The target is a gamma carbonic anhydrase family protein from unclassified Elusimicrobiota: MIREFGGHKPTIHPSAFVHETAEIIGKVTLEKNASVWPYCVLRGDIAEILIGEGTNIQDNTVIHTNEGKPSILGKGISVGHSVVLHGCTVKDHCIIGMGAILLDGTVVEEECIIGAGAVLSPNTKVAKGSMALGVPARVVRPLRLDEIEHILWNAQEYLRLSDAHRKTSRKIF

The starting antibody Fv, numbered sequentially along each chain: VH: EVKLEESGGGLVQPGGSMKLSCAASGFDFSEVSMDWVRQSPEKGLEWVAEIKPKSYNYAIHYAESVKGRFTVSRDDSKSSVYLQMNSLRAEDTGIYYCSGELNQYWGQGTLVTVSA VL: QVVLTQSPGIMSASPGEKVTITCSASSSVSFLYWFQQKPGTSPKLWIYSTSHLLSGVPARFRGSGSGTSYSLTISRMEAEDAATYYCQQRSTYPITFGGGTKLEIK

Computed backbone of the complex, before any changes:
Amino acid sequence: MIREFGGHKPTIHPSAFVHETAEIIGKVTLEKNASVWPYCVLRGDIAEILIGEGTNIQDNTVIHTNEGKPSILGKGISVGHSVVLHGCTVKDHCIIGMGAILLDGTVVEEECIIGAGAVLSPNTKVAKGSMALGVPARVVRPLRLDEIEHILWNAQEYLRLSDAHRKTSRKIF
Amino acid sequence: EVKLEESGGGLVQPGGSMKLSCAASGFDFSEVSMDWVRQSPEKGLEWVAEIKPKSYNYAIHYAESVKGRFTVSRDDSKSSVYLQMNSLRAEDTGIYYCSGELNQYWGQGTLVTVSA
Amino acid sequence: QVVLTQSPGIMSASPGEKVTITCSASSSVSFLYWFQQKPGTSPKLWIYSTSHLLSGVPARFRGSGSGTSYSLTISRMEAEDAATYYCQQRSTYPITFGGGTKLEIK
Repeated sequence: MIREFGGHKPTIHPSAFVHETAEIIGKVTLEKNASVWPYCVLRGDIAEILIGEGTNIQDNTVIHTNEGKPSILGKGISVGHSVVLHGCTVKDHCIIGMGAILLDGTVVEEECIIGAGAVLSPNTKVAKGSMALGVPARVVRPLRLDEIEHILWNAQEYLRLSDAHRKTSRKIF
Repeated sequence: EVKLEESGGGLVQPGGSMKLSCAASGFDFSEVSMDWVRQSPEKGLEWVAEIKPKSYNYAIHYAESVKGRFTVSRDDSKSSVYLQMNSLRAEDTGIYYCSGELNQYWGQGTLVTVSA
Repeated sequence: QVVLTQSPGIMSASPGEKVTITCSASSSVSFLYWFQQKPGTSPKLWIYSTSHLLSGVPARFRGSGSGTSYSLTISRMEAEDAATYYCQQRSTYPITFGGGTKLEIK
């Protein structure tokens, strides 16, 4: 469902893939080749939500905001299943592991992996090229080149998969 | 500081055998793929073989030109990778580089000359 | 086997000049890699995954392309950029390199 709220309509690039079961409300921008997967909720009823080019928001992920705390995602990001993004910034080419929670004011710089189930406390900063894990999340090491390549590959695969869903997935009942 | 140091090169007759070694330090050797790449004036850079880390079951791939004659192996406890070269031919002549992590890391190379 | 054809084989450029080196693949690849090599030294990874500069590579370098057509661009040539540049694909075994482009300074 794509919904207006408070006079604000989502801006969705024609090439973006939005699954029919996703809820997208208000101040939400989806850039070229972005994808939003089943049962996601992107609720832009306070500050804005921006989903950059080629970023995928996977199943059951919830994105919300606070006053003065928009949720801004850059390019080529893979946001894993059941993630909570709340008033945070994620820069280009990151993986946010499934079940992770990014709280208000957190900033994840370019080329990072946030581990599955990790919790970034408010205002946490994750430096470029880092692996961060745990509750509360801490940087444990820099990424290897093969891990950075995996980030890029994964975003590419989700783009291919979203196209396959457009072409071959149909409601039966 | 990453360091790869090849050894074992030299002069060998056609049909002969030679084993190259590469000692690695300065990175988590057991987590990365290792390659052998050779270079000659005639062929330029030519990938020879790759051995993946334990997490990929040490999967091995060879260039067609060396398949059946060359064997790549690794010993994670010694942070070392090896290239056993058998049935050597003149066209195997070149500088052999040990390389790793998607060819991010390179050694200085060791010269292999296959000549009568 | 994916054949990578680089063009030109040799070129010269004056300081400050824009340089473009191309790499054409015989079939589609996912990403392209670029290496710089100076005489008497090992190759150095320069650009990975088509467009990403390795740490320490000057910002005047740019990689671009997709499918079968890729390029390395230097926005303003500097004397230290004189080297041989090789492209590489890792999408399909065997891993293959291009034939190289020797870039000289005028």

Every structure and outcome here comes from a model's prediction, and none was measured in a lab.

## Heavy-chain Val32Ala

Val32, in CDR-H1, only grazes the target's Arg144. Trimming it to alanine is predicted to weaken binding sharply, and the complex cannot be placed with confidence. So light a contact does not explain the loss; valine's bulk may support its own loop.

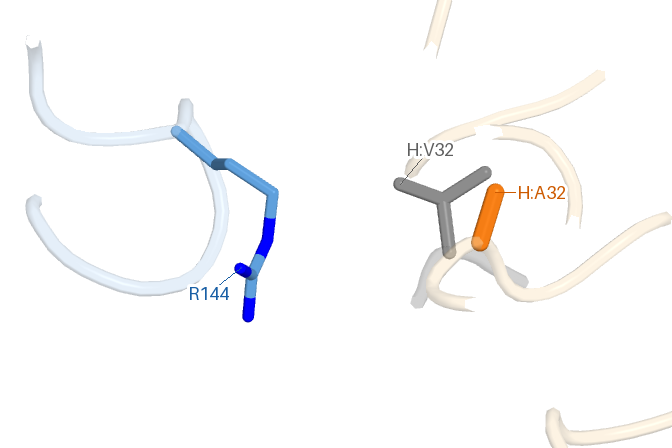
Heavy-chain Val32Ala beside Arg144, with the old side chain in gray, the new one in orange and the target in blue. Only one of the repeated predictions is pictured each time, with dashes for its possible hydrogen bonds; the discussion ignores those that don't recur across predictions.

## Heavy-chain Glu31Asp

Neighboring Glu31 rests against the target's Arg144. With aspartate, the mutant ranks about level with the incumbent, which stays. The shorter acid still reaches Arg144, suggesting that the extra carbon matters little.

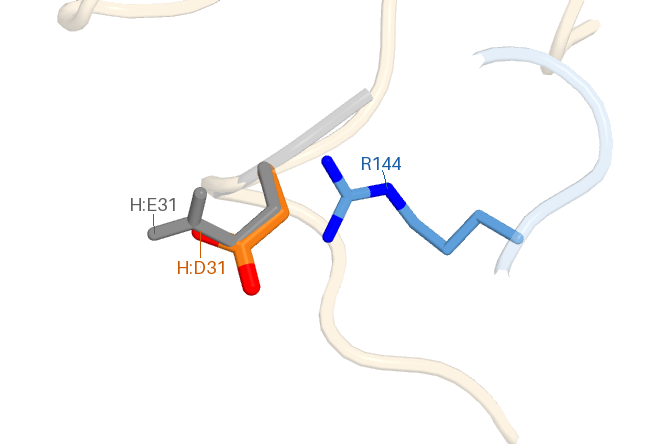
Heavy-chain Glu31Asp beside the target's Arg144.

## Heavy-chain Leu102Ile + light-chain Ser30Gln + Phe31Tyr + Tyr48Trp

In CDR-H3, Leu102 lies against the target's Leu145, Asp146 and Glu149. In CDR-L1, Ser30 brushes Gln156 and Phe31 covers Leu152 and Trp153. Framework Tyr48 hydrogen-bonds to Glu111 and touches Leu145 and Ile148.

The mutant comes out far behind in the prediction, with no dependable pose. Three side chains grow and one branches differently, so crowding is plausible, but no single edit can be blamed.

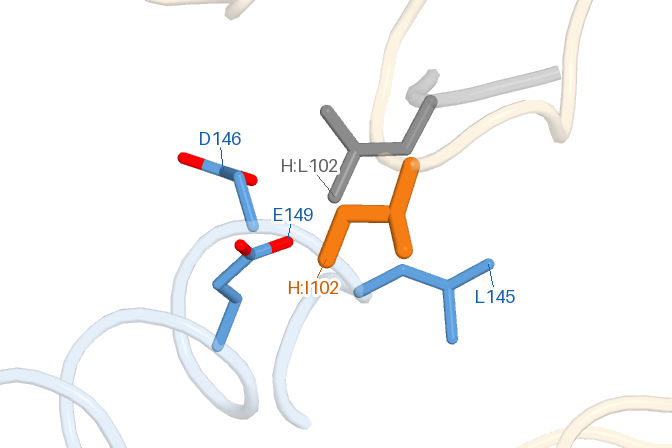
Heavy-chain Leu102Ile with the target's Leu145, Asp146 and Glu149.

## Light-chain Tyr33Leu

Tyr33, in CDR-L1, hydrogen-bonds to the target's Glu149. Leucine brings a large predicted loss and leaves the binding arrangement uncertain. It has neither tyrosine's reach nor its hydroxyl, so the acid probably loses an important partner.

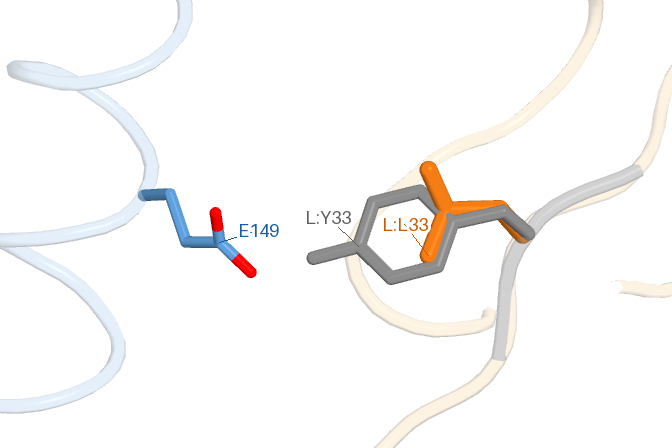
Light-chain Tyr33Leu near the target's Glu149, with the mutant laid onto the earlier design's pose.

## Light-chain Tyr33Asn + Ser49Gly

This mutant replaces the same Glu149-bonded tyrosine along with Ser49, a CDR-L2 residue that skims the target's Glu149 and Leu152. It ranks far worse, again without a reliable pose. Asparagine can donate a hydrogen bond but is probably too short to stand in for tyrosine, and glycine may also loosen its loop.

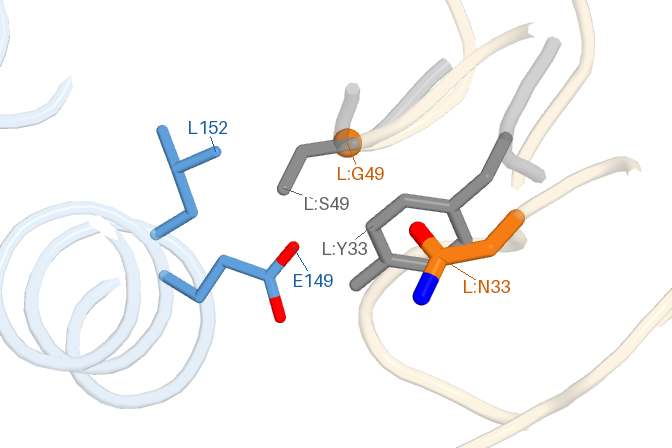
Light-chain Tyr33Asn + Ser49Gly with the target's Glu149 and Leu152.

## Heavy-chain Glu31Asp + Val32Phe + Leu102Asp + light-chain Tyr48Asn

Glu31 and Val32 sit by the target's Arg144, Leu102 meets Leu145, Asp146 and Glu149, and Tyr48 spans Glu111, Leu145 and Ile148. Binding is predicted to weaken greatly, and no trustworthy pose emerges.

Glu31Asp was neutral alone, so suspicion falls on the others. Asp102 would put a negative charge beside two target acids, though that effect is not isolated.

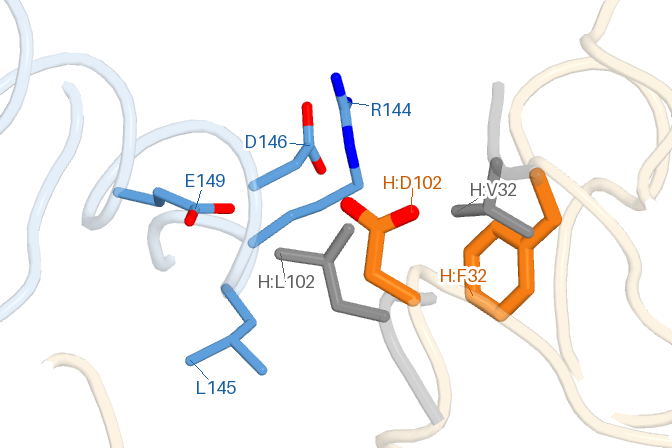
Heavy-chain Val32Phe + Leu102Asp near the target's Arg144, Leu145, Asp146 and Glu149, with the mutant laid onto the earlier design's pose.

## Heavy-chain Gln104Arg + light-chain Phe31Met

Gln104, in CDR-H3, leans on the target's Leu145, while Phe31 lies against Leu152 and Trp153. The result is a steep predicted loss, with the antibody's placement unresolved. Methionine lacks a flat ring to set against that hydrophobic patch, and arginine may suit Leu145 poorly; either could be responsible.

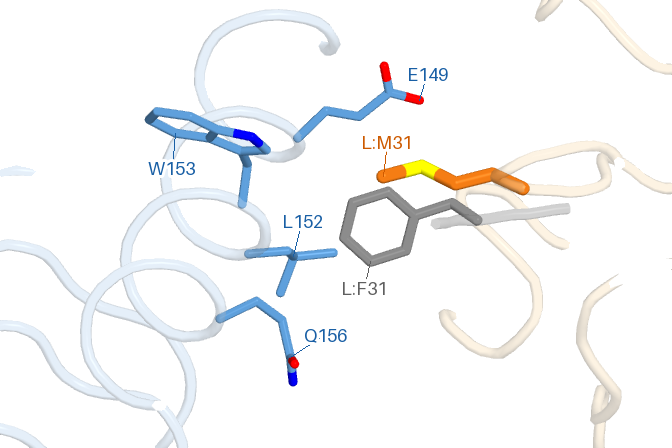
Light-chain Phe31Met with the target's Glu149, Leu152, Trp153 and Gln156.

## Light-chain Phe31Leu

Here the ring touching the target's Leu152 and Trp153 is replaced on its own. The mutant ranks far below the incumbent. Leu31 loses both contacts and merely grazes Glu149, so hydrophobicity alone seems insufficient without phenylalanine's size and shape.

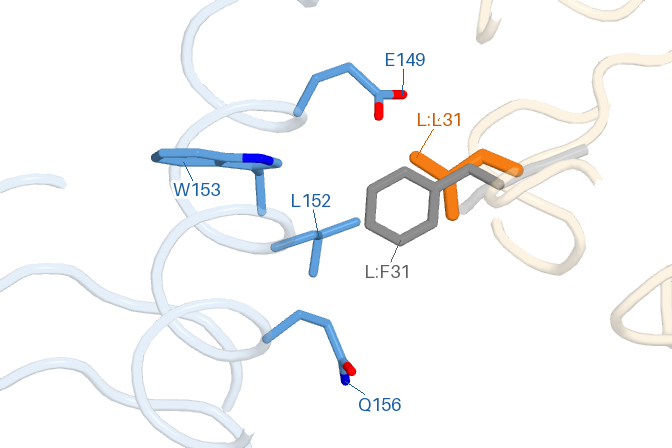
Light-chain Phe31Leu with the target's Glu149, Leu152, Trp153 and Gln156.

## Heavy-chain Glu31Lys + Glu101Asp + Asn103His + light-chain His52Phe

Glu31 touches the target's Arg144. Glu101, in CDR-H3, lies against Leu145 and Asp146 and hydrogen-bonds to their backbone, its charge close to Asp146's. Asn103 has no steady contact, and His52, in CDR-L2, meets His93 and Leu152.

This set comes out behind in the prediction. Lys31 and Phe52 keep the old contacts, and His103 finds none. Asp101 retains the backbone bonds and the like-charge pairing but no longer packs against Asp146. That reduced packing, or lysine's positive charge beside Arg144, may account for the drop.

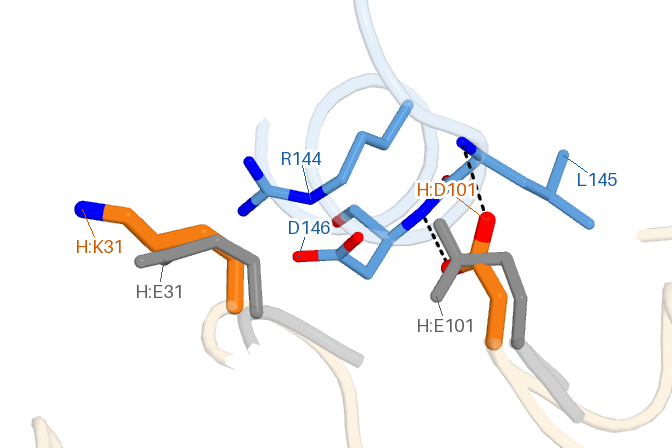
Heavy-chain Glu31Lys + Glu101Asp with the target's Arg144, Leu145 and Asp146.

## Heavy-chain Tyr56Lys + Glu101Asp + Gln104Glu + light-chain His52Arg

Tyr56, in CDR-H2, has no lasting target contact. Glu101 bonds to the backbone of the target's Leu145 and Asp146, Gln104 touches Leu145, and His52 meets His93 and Leu152. The mutant ranks worse.

Arg52 adds a hydrogen bond to His93 and a salt bridge to Glu111, while Lys56 stays out of contact. However, Asp101 loses the Leu145 backbone bond and remains near Asp146, and Glu104 sets an acid against Leu145. The heavy-chain costs may outweigh the new bonds.

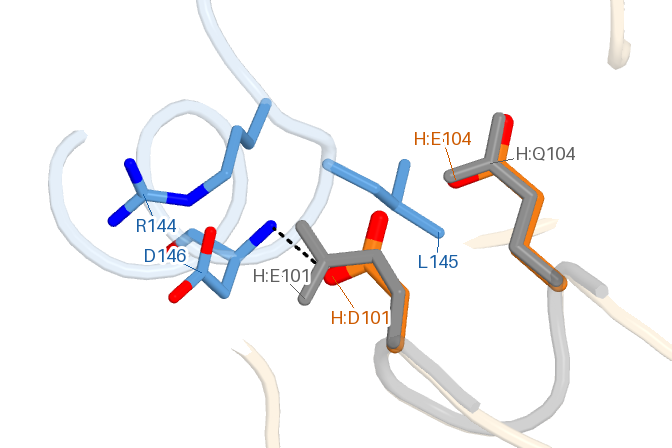
Heavy-chain Glu101Asp + Gln104Glu with the target's Arg144, Leu145 and Asp146.

## Light-chain Ser30Thr + Tyr48Arg

Ser30 just reaches the target's Gln156, while Tyr48 bonds to Glu111 and rests on Leu145 and Ile148. The pair is predicted to strengthen binding, and this mutant becomes the incumbent.

Thr30 packs against Trp153 and Gln156. Arg48 forms salt bridges with Glu111 and Glu149 while still touching Leu145. Light-chain Tyr33 gains a hydrogen bond to Trp153 and Ser49 one to Glu149, although heavy-chain Leu102 leaves Leu145. A positive charge between two acids is a likely benefit, and threonine's methyl may help too.

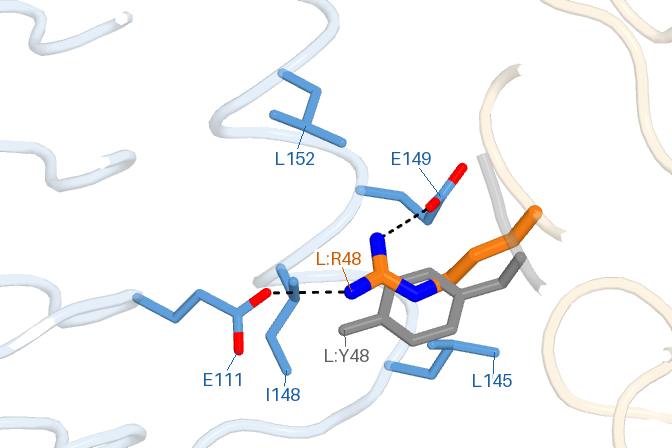
Light-chain Tyr48Arg with the target's Glu111, Leu145, Ile148, Glu149 and Leu152.

## Heavy-chain Gln104Ala

Gln104 presses against the target's Leu145. Shortening it to alanine gives a predicted gain, and the edit is carried forward. Ala104 scarcely reaches Leu145, so added contact is not the explanation. A long polar side chain may be a burden here, consistent with arginine and glutamate appearing in losing mutants.

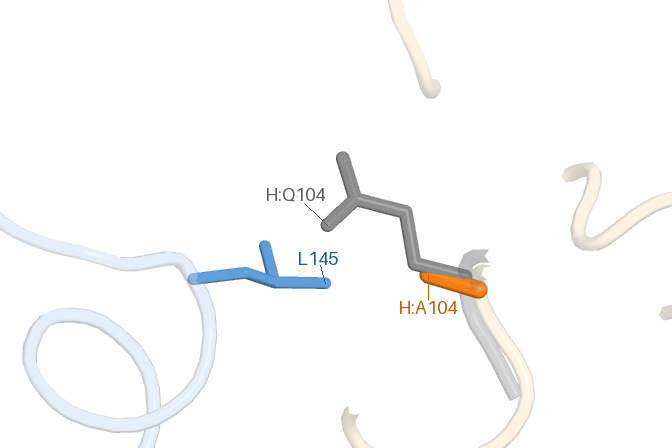
Heavy-chain Gln104Ala beside the target's Leu145.

## Heavy-chain Val32Ile + Tyr56Lys + Glu101Leu + light-chain His52Arg

In the incumbent, Val32 grazes the target's Arg144, Tyr56 has no steady partner, Glu101 bonds to the Leu145 and Asp146 backbone, and His52 touches only Leu152. The mutant comes out ahead in the prediction, and all four edits are kept.

Ile32 packs against Arg144. Leu101 gives up the backbone bonds but still touches both residues, without a negative charge beside Asp146. Arg52 keeps Leu152 and bonds to His93 and Glu111, Lys56 makes no steady contact, and light-chain Ser91 now meets Trp153. Since Lys56 and Arg52 also appeared in a losing mutant, better heavy-chain packing and less repulsion may be the difference, though no edit is isolated.

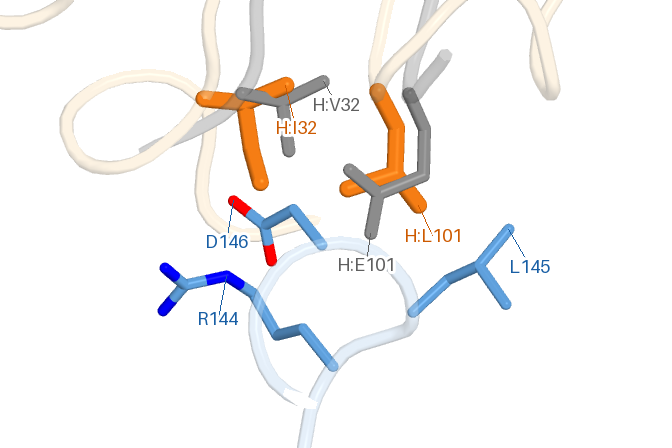
Heavy-chain Val32Ile + Glu101Leu with the target's Arg144, Leu145 and Asp146.

## Heavy-chain Leu101Tyr + light-chain Thr30Leu + Phe31Tyr + Arg52Lys

Leu101 covers the target's Leu145 and Asp146. Thr30 and Phe31 share Trp153 and Gln156, Phe31 and Arg52 touch Leu152, and Arg52 bonds to His93 and Glu111. The predicted loss is large.

The pose shifts: Tyr101 meets Arg144 and Leu145, Tyr31 bonds to His93, and Lys52 pairs with Glu110. Light-chain residues 30, 31 and 33 all lose Trp153, and heavy-chain Ile32 loses Arg144. The new bonds apparently cannot make up for the disrupted fit.

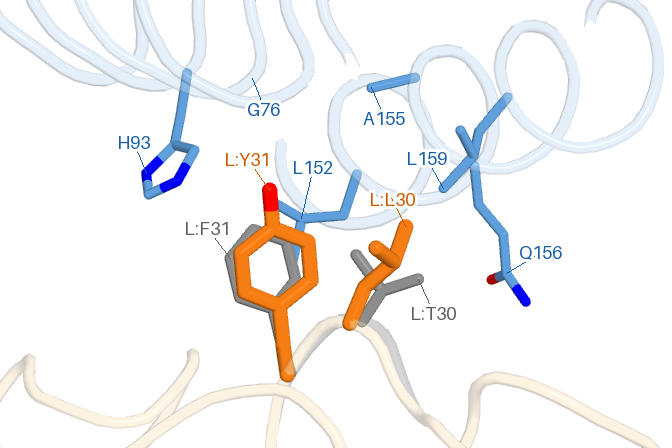
Light-chain Thr30Leu + Phe31Tyr with the target's Gly76, His93, Leu152, Ala155, Gln156 and Leu159, the old binder laid onto the new pose.

## Light-chain Arg48Tyr

In the incumbent, Arg48 lies along the target's Leu145 and Glu149 and forms a salt bridge with the latter. Restoring tyrosine ranks worse. Tyr48 touches only Leu145, light-chain Tyr33 loses its Trp153 bond and its packing against Glu149, and Ser49 loses its Glu149 bond. This isolates arginine's contribution and suggests that it also holds neighboring contacts in place.

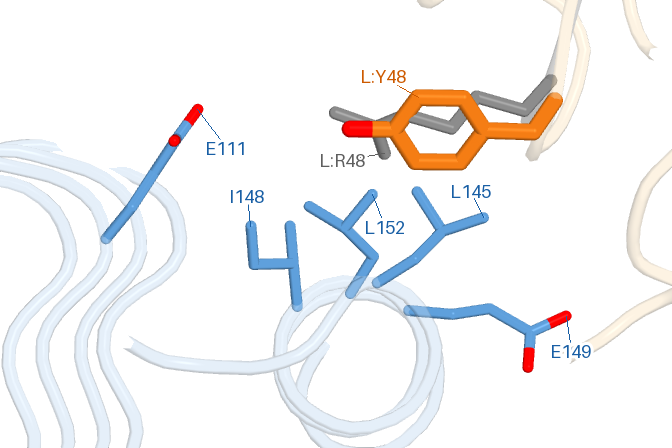
Light-chain Arg48Tyr with the target's Glu111, Leu145, Ile148, Glu149 and Leu152.

## What the predictions favor

The best design carries heavy-chain Val32Ile + Tyr56Lys + Glu101Leu + Gln104Ala and light-chain Ser30Thr + Tyr48Arg + His52Arg. It ranks far above the start, with a confidently modelled interface.

Its sequence: VH: EVKLEESGGGLVQPGGSMKLSCAASGFDFSEISMDWVRQSPEKGLEWVAEIKPKSKNYAIHYAESVKGRFTVSRDDSKSSVYLQMNSLRAEDTGIYYCSGLLNAYWGQGTLVTVSA VL: QVVLTQSPGIMSASPGEKVTITCSASSSVTFLYWFQQKPGTSPKLWIRSTSRLLSGVPARFRGSGSGTSYSLTISRMEAEDAATYYCQQRSTYPITFGGGTKLEIK

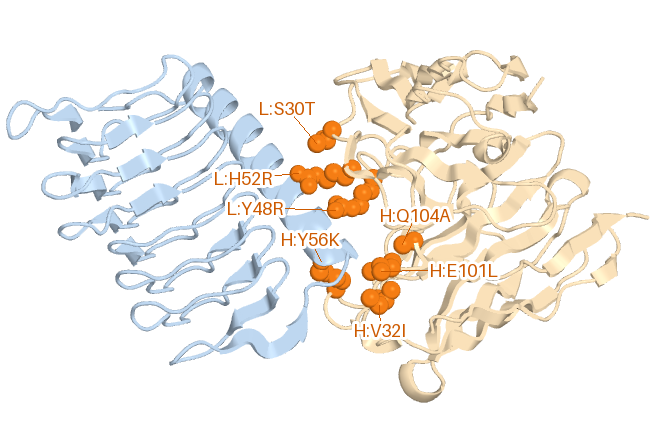
The final complex, with the target in pale blue, the binder in pale orange and side chains that differ from the start as orange spheres.

The predictions favor a binder that follows the target's helix from Leu145 to Gln156. On the light chain, Glu149 wants a salt bridge from Arg48 and hydrogen bonds from Tyr33 and Ser49. Leu152 and Trp153 want the ring of Phe31, with Thr30 alongside. Arg52 suits the nearby His93 and Glu111, though it was never tested alone.

On the heavy chain, the predictions favor aliphatic side chains at 32, 101 and 102, facing Arg144, Leu145, Asp146 and Glu149, and a small alanine at 104. They argue against shrinking heavy-chain residue 32, removing the ring of light-chain Phe31 or Tyr33 and, more tentatively, placing acids beside the target's Asp146 and Glu149.